A nanobody against a Microbulbifer NTF2 fold immunity protein

The nanobody covered a surface of the Microbulbifer NTF2 fold immunity protein that ran from a charged helix across largely nonpolar strands and their adjoining loops. Nothing was measured in the laboratory: all structures and effects on binding came from computation.

Target sequence: MTTTIALLLLVSAPSFASECNRELAKEVGIKAIKSKFPNEHKEHKPFAVAADKQFWFVVPAVVGKYSRGGGAPEAVIEKKSCRVVRVSLAK

Starting nanobody: QVQLQESGGGLVQAGGSLRLSCAASGSISSTDDMGWYRQAPGKEREFVAGIFWGDSPVYADSVKGRFTISRDNAKNTVYLQMNSLKPEDTAVYYCAVLILTRDSSGRFIYGDNGYWGQGTQVTVSS

Here is the predicted structure of the unmutated complex.
Amino acid sequence: MTTTIALLLLVSAPSFASECNRELAKEVGIKAIKSKFPNEHKEHKPFAVAADKQFWFVVPAVVGKYSRGGGAPEAVIEKKSCRVVRVSLAK
Amino acid sequence: QVQLQESGGGLVQAGGSLRLSCAASGSISSTDDMGWYRQAPGKEREFVAGIFWGDSPVYADSVKGRFTISRDNAKNTVYLQMNSLKPEDTAVYYCAVLILTRDSSGRFIYGDNGYWGQGTQVTVSS
Repeated sequence: MTTTIALLLLVSAPSFASECNRELAKEVGIKAIKSKFPNEHKEHKPFAVAADKQFWFVVPAVVGKYSRGGGAPEAVIEKKSCRVVRVSLAK
Repeated sequence: QVQLQESGGGLVQAGGSLRLSCAASGSISSTDDMGWYRQAPGKEREFVAGIFWGDSPVYADSVKGRFTISRDNAKNTVYLQMNSLKPEDTAVYYCAVLILTRDSSGRFIYGDNGYWGQGTQVTVSS
């Protein structure tokens, strides 16, 4: 009787990057804001995500009429690469 | 494409408790930001509480320590537990999906594309 050899799973390393979705962009953007502007990160929680065709924008959430003040941090993430292309404070 | 249905409102004496529910259906994700607003007669709608994916909840100063927002992702439902109710908490309470957009000046705002429920009345008698 022939011995069946198993085999095979050797090729499927998950080699794909996660798609640059809203969740990944928020994680990446918050880490970038915290690294560059740690005080503004602390002062402007929580963060929310907006988008256009090419970018994710990670910014302080706007809640009601309560103003969070100036110096609000923003991270911009390119959807195509999921790279942070800008971290800045609003003027 | 999102439908929100609030429930759990009613009449309660001051010091009492109520729990509001907001069932969401349609194109909704467990990572969508959700919030509660309220509007008393003759007043503008005001923020009460928000639950933000990956962050801590936020509360208006007037409700901190008394109200708790929570979410059950399996049911696509957001809750507002309201304790130690006061007559000034009397309002119509609205659930919302918070969608952040840019306005024409380049500022980020909610409300341009936001989804709102029809509201549930909360009345707190003295």

Residues are numbered sequentially along each chain, not by an antibody scheme. At the start, the binder's CDR1 met target R22 and E23 on the helix, CDR2 reached from K26 to the loop residues P46 and A61, and CDR3 lay across the strands. Every change was in the binder, and each trial was built on and compared with the current lead, initially the starting nanobody.

Trial 1. F108L/Y110I replaced two CDR3 aromatics: F108 rested on target A50, F57 and V59, and Y110 on A61 and V62. The pair was predicted to be very harmful, and no reliable binding pose emerged. Smaller aliphatic side chains may have covered this nonpolar surface poorly, though either change could have been responsible.

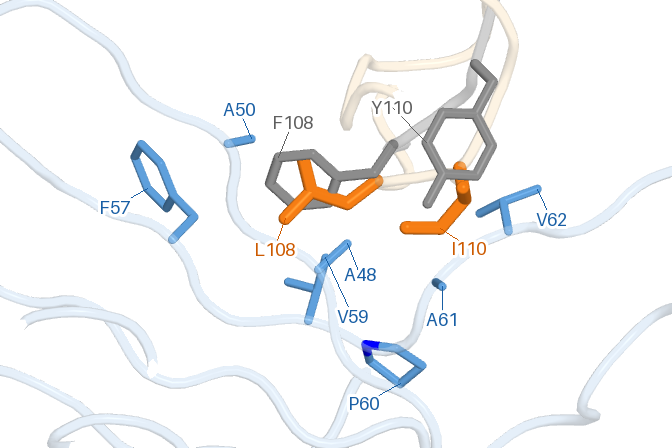
F108L/Y110I laid onto the earlier pose near target A50, F57, V59, A61 and V62, with old side chains gray, new ones orange and target residues blue. Here and below, any dashes link polar atoms that lie close in one sampled model; some don't hold up in repeat predictions, and the text doesn't count them.

Trial 2. W53K/R102Y altered CDR2 and CDR3. W53 lay against target E23 and K26, its backbone hydrogen-bonding to K26, while R102 formed a salt bridge with E74 near the like-charged R86. The prediction was strongly harmful, with the complex left uncertain. Losing the broad indole, putting lysine beside target K26 and giving up the salt bridge were all plausible costs.

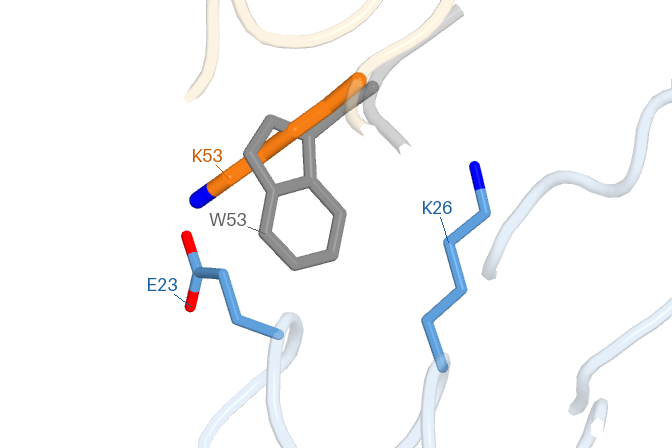
W53K laid onto the earlier pose beside target E23 and K26.

Trial 3. D55E/F108Y lengthened a CDR2 acid and added a hydroxyl in CDR3. D55 touched target P46, formed a salt bridge with K26 and hydrogen-bonded to the F47 backbone; F108 covered A50, F57 and V59. This was predicted to be helpful and became the current lead. E55 kept those interactions and also leaned against K26, while Y108 kept the nonpolar contacts and hydrogen-bonded to E74. Nearby, binder L100 reached V62, R102 reached F57, and Y110 traded contact with A61 for a bond to the V62 backbone. Both changes extended an existing fit, which may explain their joint benefit.

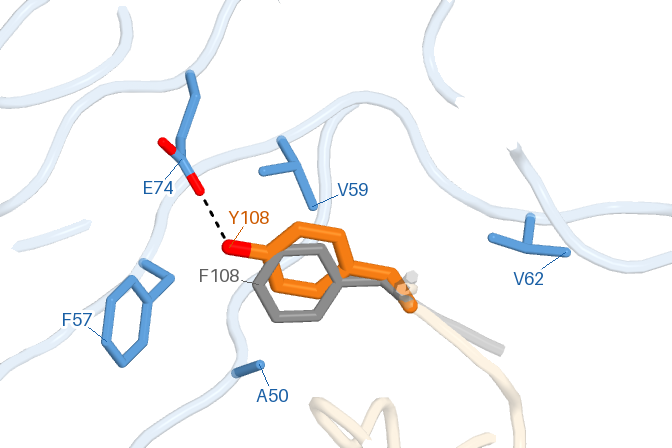
F108Y among target A50, F57, V59, V62 and E74.

Trial 4. T31S/T101S removed a methyl group at each position. T31, in CDR1, hydrogen-bonded to target R22 and E23; T101, in CDR3, only grazed A50. The pair was predicted to be harmless, with no clear gain, and was not kept. Both serines reproduced the old contacts, suggesting the methyls mattered little, although binder Y110 lost its bond to the V62 backbone.

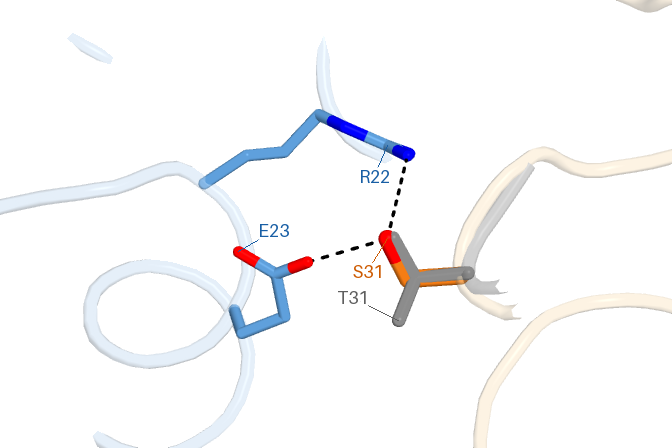
T31S beside target R22 and E23.

Trial 5. R102L/R107L removed two positive charges from CDR3. R102 lay against target F57 near R86, and R107 brushed Y66. The model predicted a harmful result. L102 made no lasting contact, and L107 only skimmed R68. Any relief from repulsion by R86 apparently failed to make up for arginine's reach to F57.

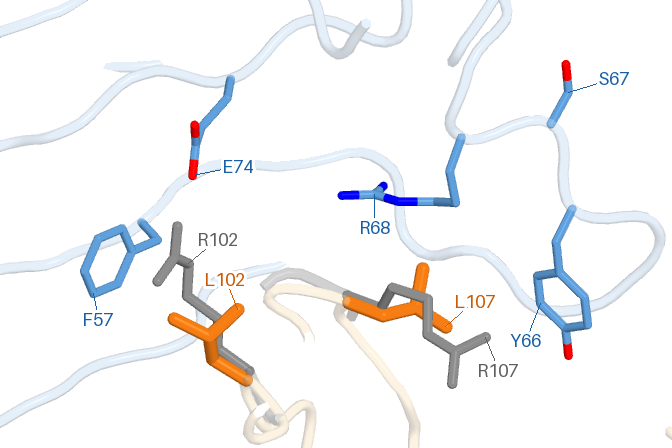
R102L/R107L with target F57, Y66, R68 and E74.

Trial 6. D33L/L100G changed D33 in CDR1, then only loosely touching target R22, K26 and A48, and L100 in CDR3, which covered A48, V49, A50 and V62. Predicted to be severely harmful, the variant had no dependable pose. Glycine probably left the strand uncovered and loosened the loop, while leucine removed an acid from near basic target residues.

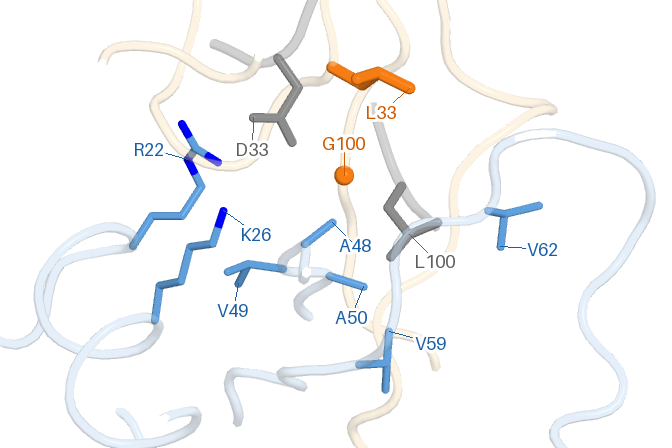
D33L/L100G laid onto the earlier pose near target R22, K26, A48, V49, A50 and V62.

Trial 7. F52I/E55P changed CDR2, where F52 contacted target P46, A61 and V63, and E55 engaged K26, P46 and the F47 backbone. The combination was predicted to be very harmful, and the model could not place it with confidence. Proline cannot supply the salt bridge and constrains the backbone, and isoleucine lacks a flat ring; either may have mattered.

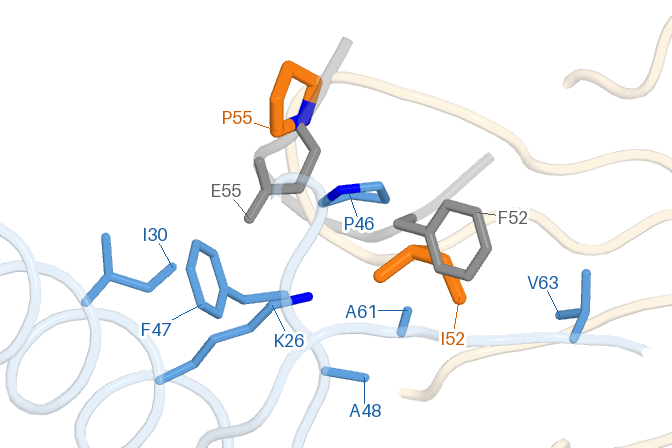
F52I/E55P near target K26, P46, F47, A61 and V63.

Trial 8. F52L/W53Y/R102H shrank the side chains meeting target P46, A61 and V63 (F52), E23 and K26 (W53), and F57 (R102). The predicted effect was highly harmful, leaving no trustworthy pose. Keeping a hydrophobe at 52 and an aromatic at 53 did not suffice in this combination, perhaps because reach was lost in several places at once.

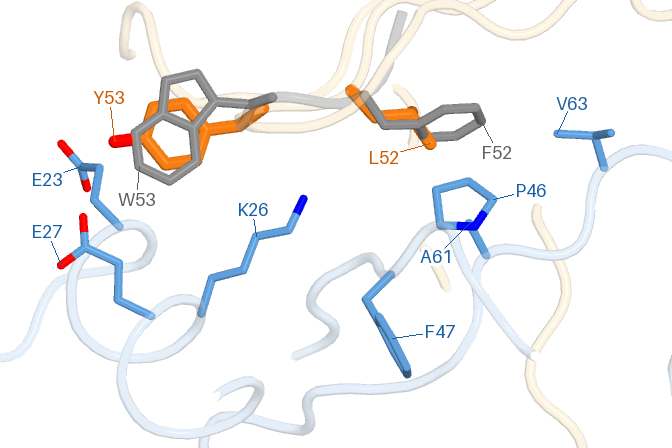
F52L/W53Y near target E23, K26, P46, A61 and V63.

Trial 9. T31S/V58T/D103S spanned all three CDRs. T31 bonded to target R22 and E23, V58 touched P46, and D103 had no persistent partner. The set was predicted to be helpful and was carried forward as the current lead. S31 still bonded to both helix residues, T58 stayed on P46, and S103 remained free. Binder W53 gained contact with E27 and Y108 pressed against E74, while Y110 lost its bond to the V62 backbone. These small shifts did not clearly explain the gain or assign it to one change.

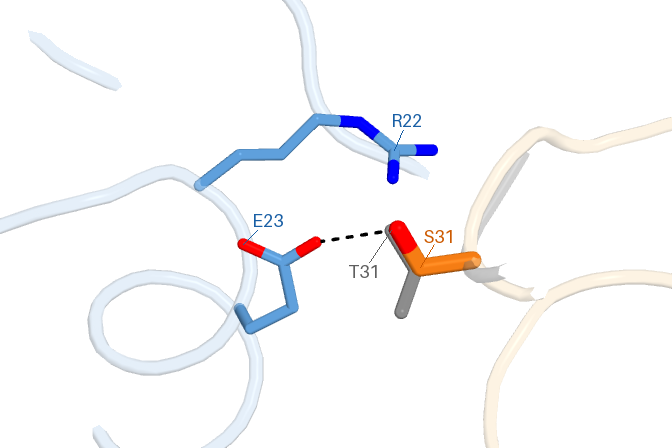
T31S next to target R22 and E23.

Trial 10. S31H/E55I/Y110M replaced three hydrogen-bonding residues. S31 bonded to target R22 and E23, E55 to K26 and the F47 backbone, and Y110 to the backbone of A61 while also touching V63. Together they were predicted to be very harmful, and no convincing complex formed. Isoleucine and methionine could not reproduce the polar side-chain interactions, and histidine may have crowded the helix.

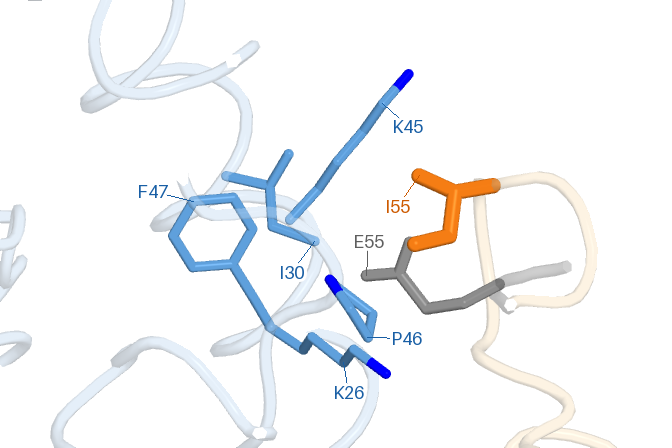
E55I near target K26, P46 and F47.

Trial 11. F52Y/L100I added a hydroxyl to the ring on target P46 and A61, and moved the branch point of the side chain on A48, V49 and A50. Harmful was the prediction. Y52 kept its contacts, but I100 shifted to A50, V59 and A61. Binder Y110 gained a bond to the P60 backbone, and E55 lost its salt bridge with K26. That loss and the retreat from A48 and V49 suggested a fit sensitive to shape.

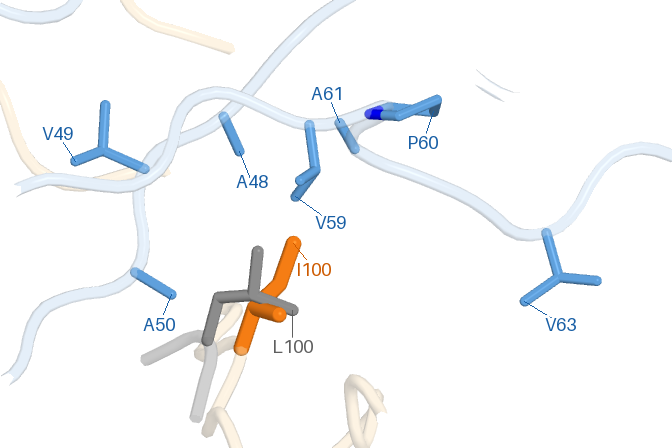
L100I with target A48, V49, A50, V59 and A61.

Trial 12. S31I/T58L/R102K changed S31 at target R22 and E23, T58 on P46, and R102, which touched F57 and paired with E74. This was predicted to be strongly harmful. K102 retained arginine's contacts and L58 added V62, but I31 came away from the helix, and binder E55 lost its bonds to K26 and the F47 backbone. The lost polar anchors were a likelier cause than the lysine.

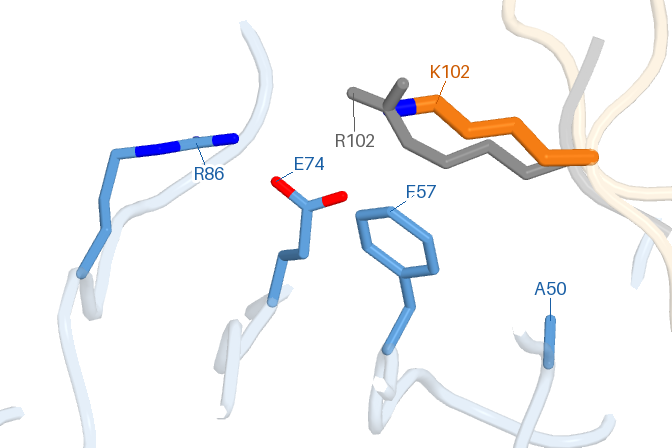
R102K among target A50, F57, E74 and R86.

Trial 13. L100G/R102Y removed the side chain covering target A48, V49 and A50 and replaced the arginine on F57 and E74. The model rated this very harmful. G100 barely reached the strand. Y102 touched F57 and hydrogen-bonded to E74, but binder Y108 lost its hold on both. The two tyrosines may have competed for one site, adding to the gap at 100.

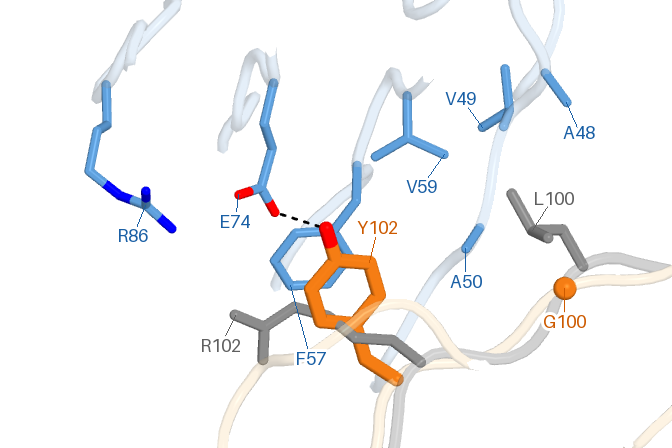
L100G/R102Y with target A48, V49, A50, F57 and E74.

Trial 14. T101S/I109F changed two CDR3 residues with only glancing contacts, T101 at target A50 and I109 at V63. The pair was predicted to be helpful and became the current lead. S101 still grazed A50, and F109 had no consistent target contact, so the contacts left the gain unexplained. An effect on the loop's own shape was possible.

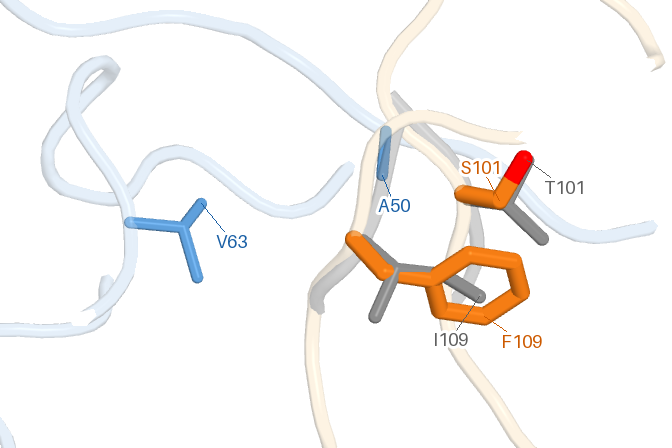
T101S/I109F near target A50 and V63.

Trial 15. W53D/Y110F replaced the indole against target E23 and K26 and removed the hydroxyl from the tyrosine that touched A61 and V63 and bonded to the A61 backbone. The predicted outcome was severely harmful, without a credible pose. Aspartate gave up a broad surface and brought negative charge near target E23 and E27, though the missing hydroxyl may also have counted.

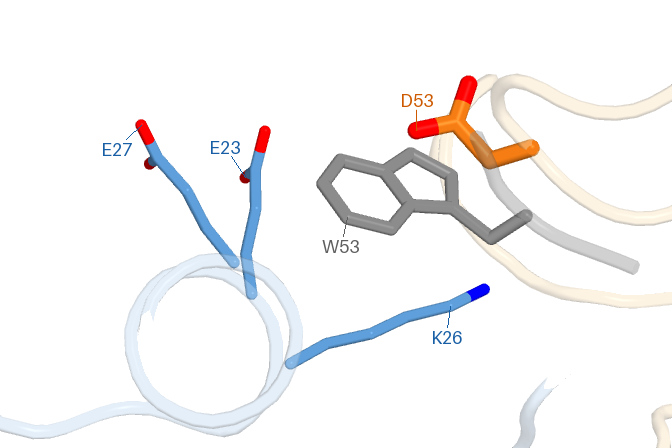
W53D beside target E23, K26 and E27.

Trial 16. S31L/F52Q/L100G changed the residues meeting target R22 and E23 (S31), P46 and A61 (F52), and A48, V49 and A50 (L100). It was predicted to be very harmful, with the binder's position unresolved. The set probably stripped nonpolar cover from two patches while removing a hydroxyl from a charged one.

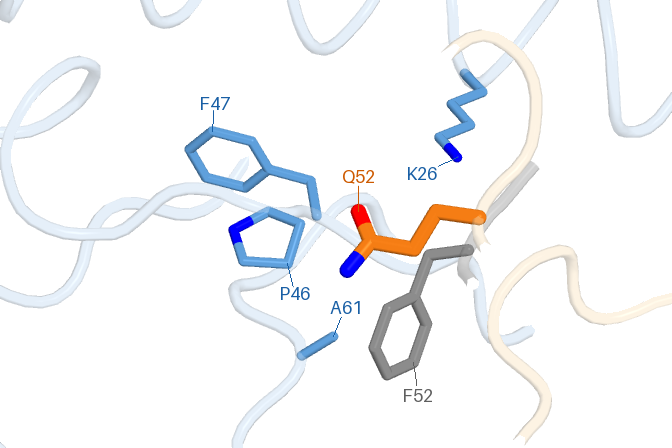
F52Q near target K26, P46, F47 and A61.

The best design came from trial 14 and carried T31S/D55E/V58T/T101S/D103S/F108Y/I109F. It was predicted to bind far better than the start, with a confidently modelled interface.

Final nanobody: QVQLQESGGGLVQAGGSLRLSCAASGSISSSDDMGWYRQAPGKEREFVAGIFWGESPTYADSVKGRFTISRDNAKNTVYLQMNSLKPEDTAVYYCAVLILSRSSSGRYFYGDNGYWGQGTQVTVSS

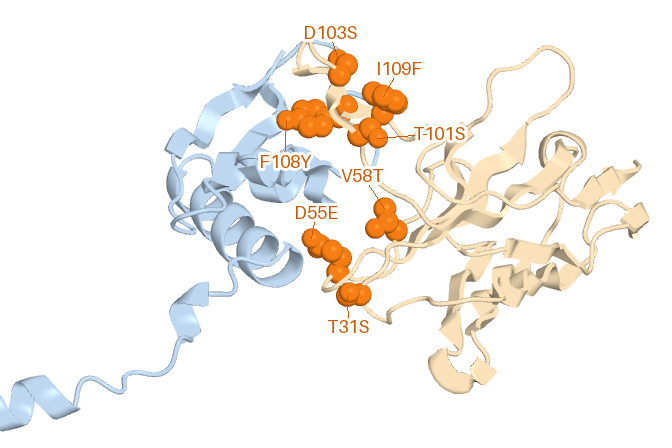
The whole final complex, with the target pale blue, the binder pale orange and side chains that differ from the start as orange spheres.

Because changes always came in groups, the preferences at single positions remained inferences. At the target's helix, the predictions favored serine or threonine at binder 31 for R22 and E23, aspartate at 33 for R22, and tryptophan at 53 against E23 and K26. They favored an acid at 55, glutamate in the best design, to engage K26 and the target's F47 backbone. Across the strands and loops, they favored binder F52 on P46 and A61, L100 on A48 to A50, Y108 spanning A50, F57, V59 and E74, and Y110 on A61 and V63. A long basic side chain at 102 suited F57 and E74 despite nearby R86.

The predictions argued against combinations that put bulk at binder 31, removed the acid at 55, shrank the aromatics, or placed glycine at 100 or tyrosine at 102. They favored keeping these anchors and making modest changes around them, at positions such as 58, 101, 103 and 109.